Client: The target is a STAS domain-containing protein from Morganellaceae.

Target sequence: MSGQLSWAQNETTLVISGILDRDSILGFWEKRQSLLSHIESIDVSNLSHVDSTGLAMLVRLKGEYQSQQRPLKFVGISDNLNTLIELYGVKAFLIN

Starting minibinder sequence: GIKILNISIWFFFHGGKYVGIVTVEVVGEDDPDDDDLILMRFDLKDDGTILSYRKLSDAVLDEVKKVLKKLFKKFKKSGAKAQYFSVDMSGNQ

Modelled complex:
């Protein structure tokens, strides 16, 4: 049961909610191909916590989209998530 | 111990230097709680010399450096401004 992380599609946006970390990531990670097949943006505004594993997943998703020449946007980035993005120096590659 | 399943690397030329953004998929051989996805950033010279890197852990760092240097040579030969590599390591030991 993955009650720590949840997701819902709204048109071409996938809203992910709750905690995105090493312990909660597996269900989303395993299903990502089907969950993201028609998604153009991921709304992260409802994430209450993201750790380095969670950030690694977001970076990997962007890379997988780019390898398929598909753009992916992340919207609703919190101050806390932005601090983690800056710590790893991945802002220019993940945002925009 | 842990086993590497996949190393993915984005190479870019950005801000006058080369950057490799790396994600590493690992599994625990004895404990599934050791499963993880690890993020690293490497800054490089045009000859592949690592100038600096950012990570929170030294786990798997030496293997990532080996793969990164090998793939950087392919990236430079391609002439591309950015290139993504994904290397399946699941059968390697």
């Amino acid at each position: 049961m993955s009650g720590q992380l949840s997701w819902a599609q709204n048109e071409t946006t996938l809203v992910i909610s709750g905690i995105l970390d090493r312990d909660s990531i597996l269900g989303f990670w395993e299903k990502r191909q089907s969950l993201l097949s028609h998604i153009e943006s991921i709304d992260v505004s409802n994430l209450s916590h993201v750790d380095s594993t969670g950030l690694a997943m977001l970076v990997r998703l962007k890379g997988e989209y780019q390898s398929q020449q598909r753009p992916l946007k992340f919207v609703g980035i919190s101050d806390n998530l932005n601090t983690l993005i800056e710590l790893y120096g991945v802002k220019a590659f993940l945002i925009n | 111990g842990i086993k590497i399943l996949n190393i993915s690397i984005w190479f870019f030329f950005h801000g006058g230097k080369y950057v490799g953004i790396v994600t590493v998929e690992v599994v625990g051989e004895d404990d599934p709680d050791d499963d993880d996805l690890i993020l690293m950033r490497f800054d490089l010279k045009d000859d592949g010399t690592i100038l600096s890197y950012r990570k929170l852990s030294d786990a798997v760092l030496d293997e990532v450096k080996k793969v990164l240097k090998k793939l950087f040579k392919k990236f430079k030969k391609s002439g591309a401004k950015a290139q993504y590599f994904s290397v399946d390591m699941s059968g390697n030991q």

Consultant: Nothing here is measured; all structures and effects on binding are predictions.

Client: Binder Ile21 rests against target Val90 and Phe93. Does the Ile21→Arg candidate bind less or more avidly than the starting template?

Consultant: Less avidly, by prediction. Arginine hydrogen-bonds to the backbone of target Tyr88 and Gly89 but leaves Phe93. A charge probably suits this greasy patch poorly. The template changes only when a candidate improves on it.

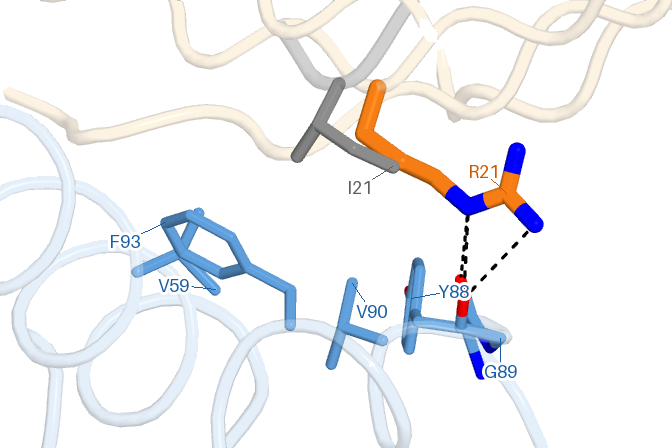
Binder Ile21→Arg, with the old side chain gray, the new one orange, and target residues including Val90 and Phe93 blue. In every panel, a dashed line is a polar contact in that particular model; only those that persist from model to model count as bonds in the text.

Client: Binder Tyr84 lies against target Gly63 and Ser67. Suppose Tyr84→Asn were present. Would the binder be poorer?

Consultant: No, it is predicted to be about as good. Asparagine only grazes target Ser67, so the ring's packing seems dispensable.

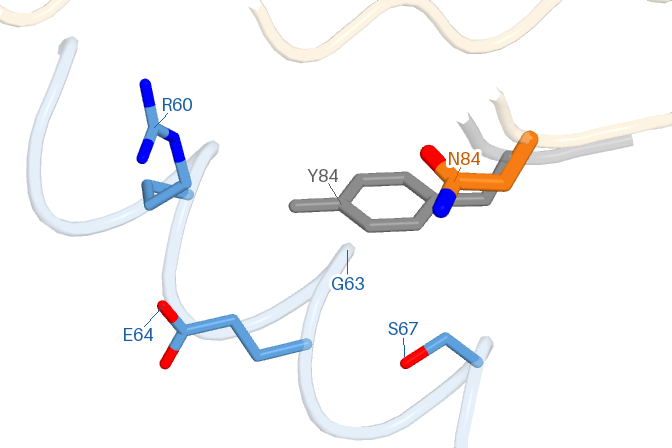
Binder Tyr84→Asn, with target Gly63 and Ser67.

Client: Binder Val24 grazes target Arg60, and binder Arg41 hydrogen-bonds to target Gly89's backbone. Is Val24→Leu with Arg41→Gln a gain or a loss?

Consultant: Seemingly a large loss, as modelled. Neither new residue keeps a steady contact, the binder shifts, and its Glu25 leaves target Trp29. The shift may explain the loss, but neither replacement can be blamed alone.

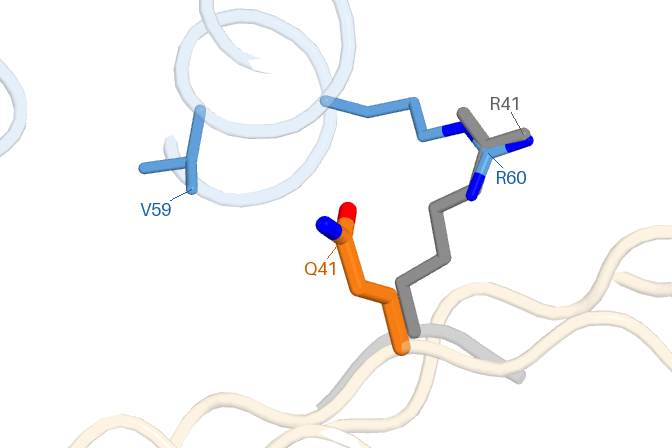
Binder Arg41→Gln, with the old binder overlaid on the new pose, and target Val59 and Arg60.

Client: Binder Leu37 nestles against target Trp29, Ala56 and Met57. What is the net effect of Leu37→Glu?

Consultant: A large net loss in predicted binding. Glutamate gives up that packing for a salt bridge with target Arg60, which apparently cannot repay the lost hydrophobic burial.

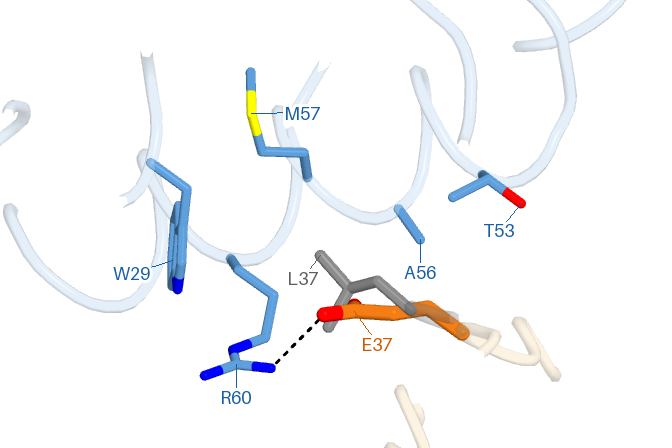
Binder Leu37→Glu, with target Trp29, Ala56, Met57 and Arg60.

Client: Binder Asp35 makes a backbone hydrogen bond to target Arg22. Describe how the Asp35→Phe candidate binds compared with the template.

Consultant: It is predicted to bind far more tightly, and becomes the template. The backbone bond survives, while the ring settles against target Ile25, Leu26 and Trp29. Covering this nonpolar helix surface probably supplies the gain.

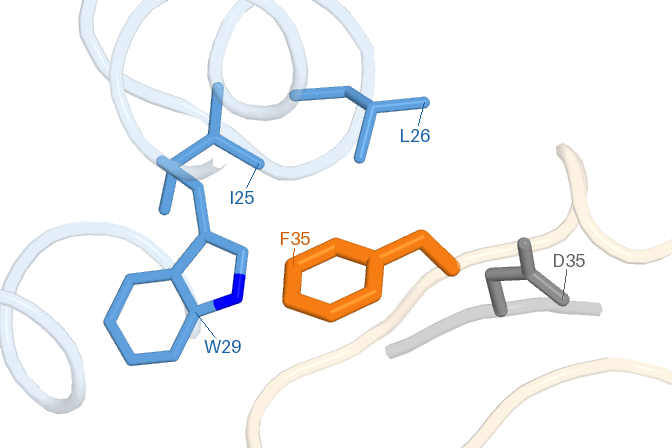
Binder Asp35→Phe, with target Ile25, Leu26 and Trp29.

Client: Binder Phe12 touches target Phe93. Claim: the Phe12→Val candidate and the template bind about equally. True or false?

Consultant: True, as computed. Valine still reaches target Phe93, so a smaller hydrophobic group seems sufficient.

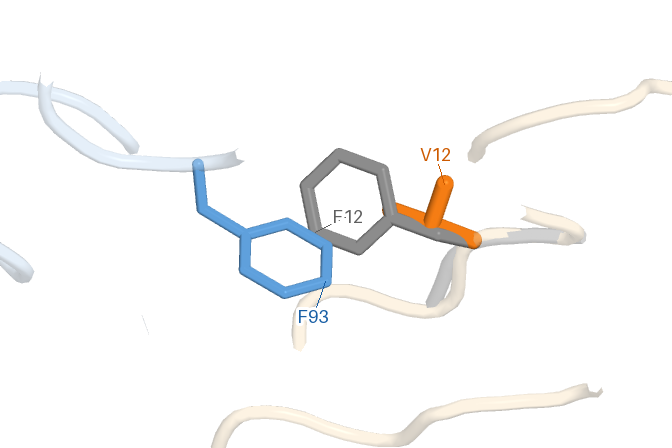
Binder Phe12→Val, with target Phe93.

Client: Binder Asp36 forms a salt bridge with target Arg22 and a hydrogen bond with target Thr53. Does the Asp36→Asn candidate bind less or more avidly?

Consultant: About equally avidly, by prediction. Asparagine lies against target Arg22 and keeps the bond to Thr53, suggesting that the charge is optional.

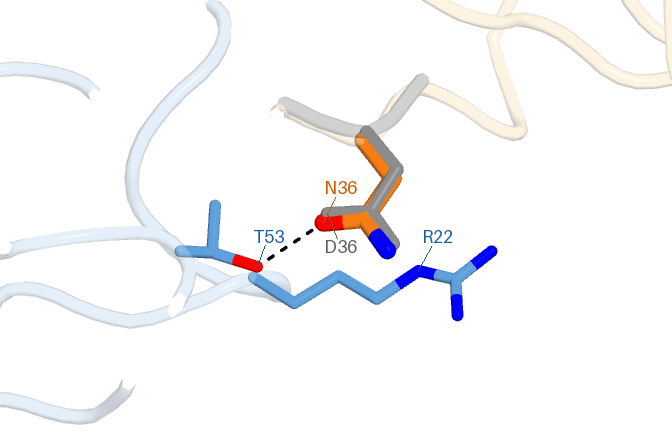
Binder Asp36→Asn, with target Arg22 and Thr53.

Client: Binder Ile21 touches target Val90 and Phe93, while binder Arg41 bonds to target Gly89. Suppose Ile21→Lys and Arg41→Met were present. Would the binder be poorer?

Consultant: Yes, far poorer in the prediction. Lysine bonds to target Gly89's backbone but leaves Phe93, and methionine meets target Tyr88. Charge at binder position 21 is again a plausible cause, although this pair does not isolate it.

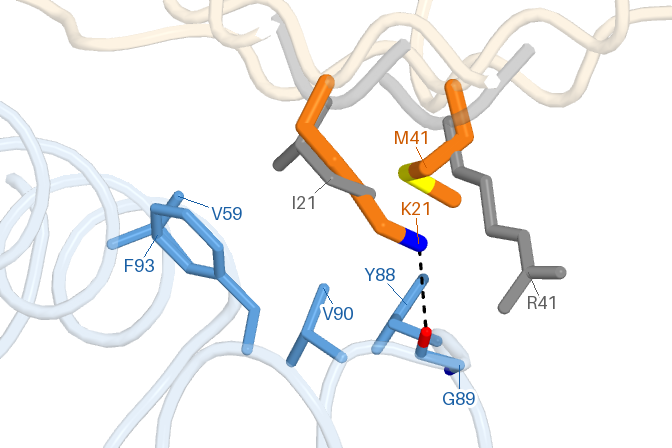
Binder Ile21→Lys and Arg41→Met, with target Tyr88, Gly89, Val90 and Phe93.

Client: Binder Arg54 hydrogen-bonds to target Leu87's backbone and leans on target Tyr88. Is Arg54→Val a gain or a loss?

Consultant: Seemingly neither; the prediction is a wash. Valine keeps the contact with target Tyr88, and the lost hydrogen bond appears to matter little.

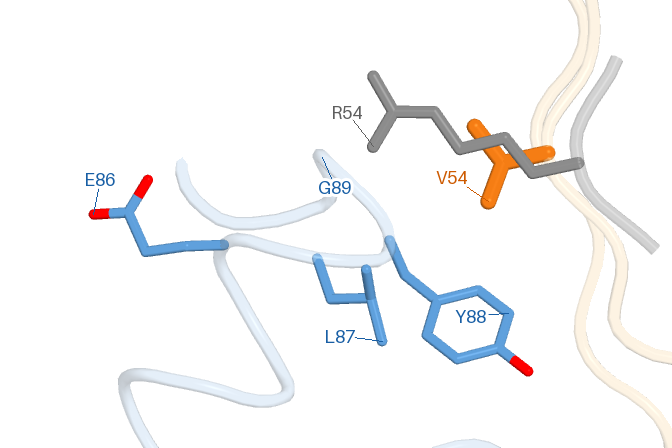
Binder Arg54→Val, with target Leu87 and Tyr88.

Client: Binder Glu25 touches and hydrogen-bonds to target Trp29, and pairs with target Arg60. What is the net effect of Glu25→Asp?

Consultant: Essentially no net effect is predicted. The shorter acid loses target Trp29 but retains the salt bridge to Arg60, which may be enough here.

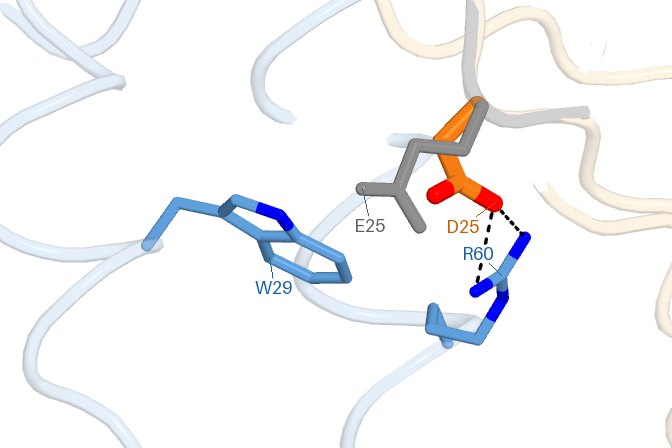
Binder Glu25→Asp, with target Trp29 and Arg60.

Client: Binder Val19 sits against target Phe93. Describe how the Val19→Ile candidate compares with the template.

Consultant: It is expected to bind much as the template does. Isoleucine meets the same ring, and its extra carbon apparently adds little.

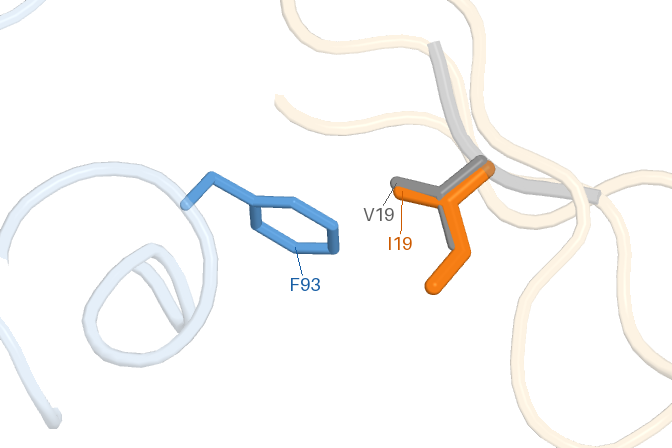
Binder Val19→Ile, with target Phe93.

Client: Binder Trp10 covers target Lys62, Gly63 and Gln66, while binder Leu56 skims target Ser52 and Tyr88. Claim: Trp10→Gly with Leu56→Ser leaves binding about equal. True or false?

Consultant: False; this candidate is predicted to bind better, and both replacements join Phe35 in the template. Glycine only brushes target Phe93, and serine rests on target Tyr88. Binder Phe12, Leu37 and Leu39 gain contact with target Ala92, Ala56 and Val90, respectively. Removing bulk may let the sheet seat more closely, but neither replacement earns the credit alone.

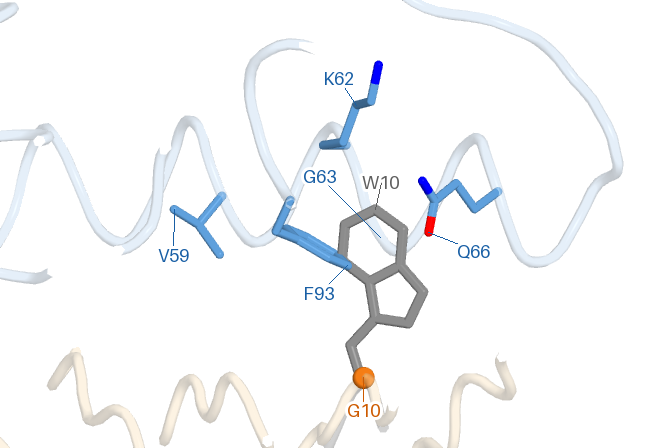
Binder Trp10→Gly, with target Lys62, Gly63, Gln66 and Phe93.

Client: Binder Ile21 still touches target Val90 and Phe93, and binder Ser56 touches target Tyr88. With Ile21→Arg and Ser56→Glu, is binding less or more avid?

Consultant: Far less avid, as modelled. Arginine lies along target Val59 and Phe93 but loses Val90, while glutamate trades target Tyr88 for a hydrogen bond to Ser52. This fits a nonpolar preference at binder position 21, though glutamate may contribute.

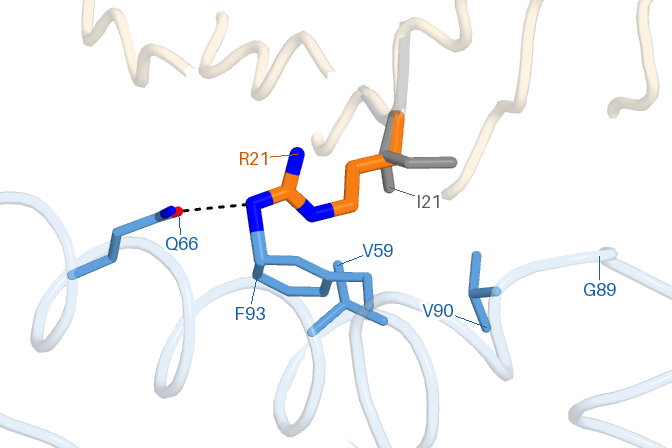
Binder Ile21→Arg, with target Val59, Val90 and Phe93.

Client: Binder Asp33, in a loop, touches target Leu26 near the like-charged Glu30. Binder Leu39 sits among target Leu55, Ala56, Val59, Tyr88 and Val90. Suppose Asp33→Arg and Leu39→Ile were present. Would the binder be poorer?

Consultant: No, about as good, by prediction. Both keep their packing partners, so isoleucine seems an adequate substitute. Removing the charge repulsion brings no evident benefit in this pairing.

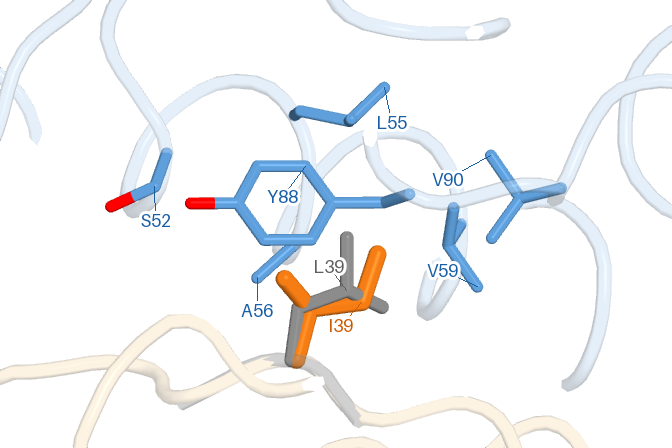
Binder Leu39→Ile, with target Leu55, Ala56, Val59, Tyr88 and Val90.

Client: Binder Arg41 bonds to target Gly89, and binder Lys55 grazes target Tyr88. Is Arg41→Ala with Lys55→Glu a gain or a loss?

Consultant: Seemingly neither, as computed. Both new residues merely skim target Tyr88. The bond to Gly89 thus looks expendable, and its loss alone probably does not explain the earlier pairs that replace binder Arg41.

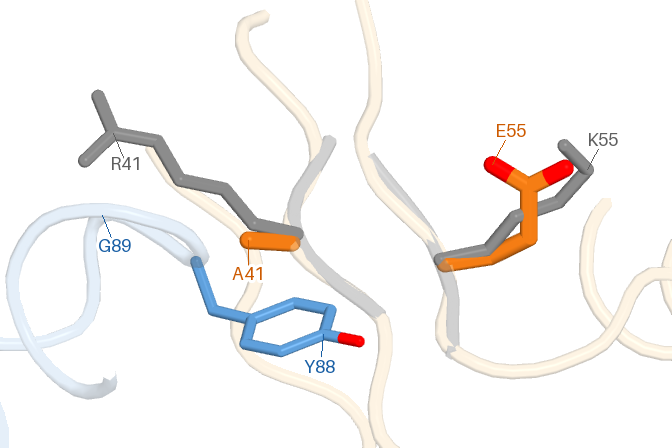
Binder Arg41→Ala and Lys55→Glu, with target Tyr88 and Gly89.

Client: Binder Ser8 touches target Arg60, and binder Asp34 forms a salt bridge with target Arg22. What is the net effect of Ser8→Val with Asp34→Tyr?

Consultant: No appreciable net effect is predicted. Each new side chain lies against the same arginine as before, while the salt bridges from binder positions 25, 34 and 36 disappear. Either packing compensates or those bridges contribute little.

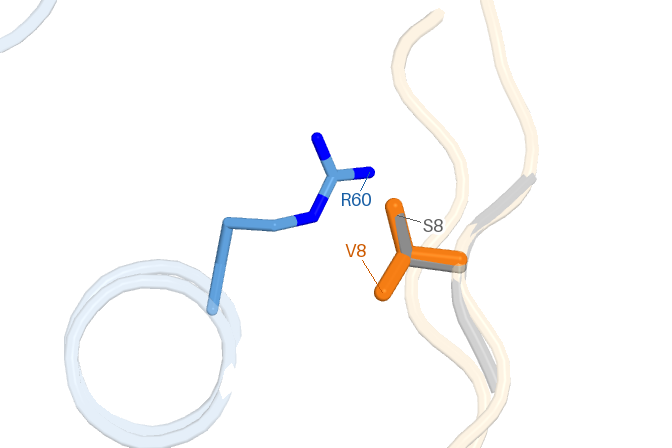
Binder Ser8→Val, with target Arg60.

Client: Binder Leu39 contacts target Leu55, Ala56, Val59, Tyr88 and Val90, and binder Lys55 brushes target Tyr88. Describe how the candidate with Leu39→Phe and Lys55→Ala binds.

Consultant: It is predicted to bind more weakly than the template. Phenylalanine loses target Leu55 and Val59, and binder Ile21 loses target Val90, while alanine still brushes target Tyr88. The ring probably fits poorly, although its effect is not isolated.

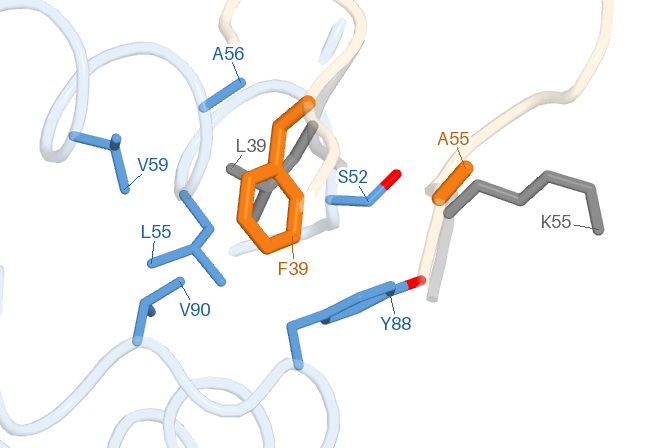
Binder Leu39→Phe and Lys55→Ala, with target Leu55, Val59, Tyr88 and Val90.

Client: Which design ranks best overall?

Consultant: The one carrying Asp35→Phe, Trp10→Gly and Leu56→Ser. It is predicted to bind far better than the start, with a confidently modelled interface.

Its sequence: GIKILNISIGFFFHGGKYVGIVTVEVVGEDDPDDFDLILMRFDLKDDGTILSYRKSSDAVLDEVKKVLKKLFKKFKKSGAKAQYFSVDMSGNQ

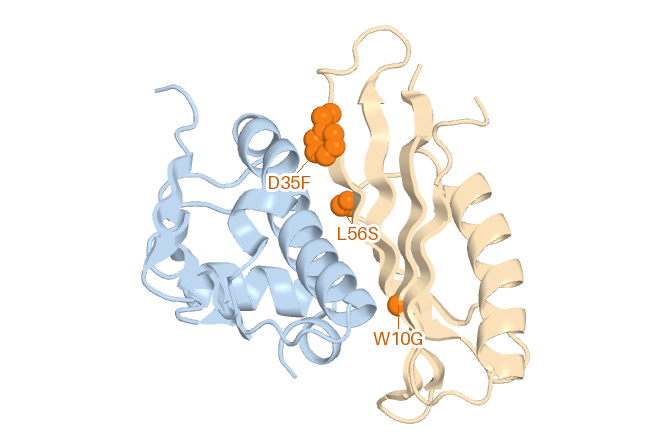
The whole final complex, with the target pale blue, the binder pale orange, and side chains that differ from the start as orange spheres.

Client: What does this target want from a binder?

Consultant: The predictions favor hydrophobic side chains on the binder's strands, fitted against the target's helices. Binder Phe35 covers target Ile25, Leu26 and Trp29; binder Leu37 meets target Trp29, Ala56 and Met57; and binder Ile21 meets target Val90 and Phe93. Leucine or isoleucine suits binder position 39, and the small Gly10 and Ser56 are favored as a pair.

Polar contacts with target Arg22, Arg60 and the backbone around Gly89 appear more negotiable. The predictions argue against charge at binder positions 21 and 37, against combining Val24→Leu with Arg41→Gln and, less certainly, against an aromatic ring at binder position 39.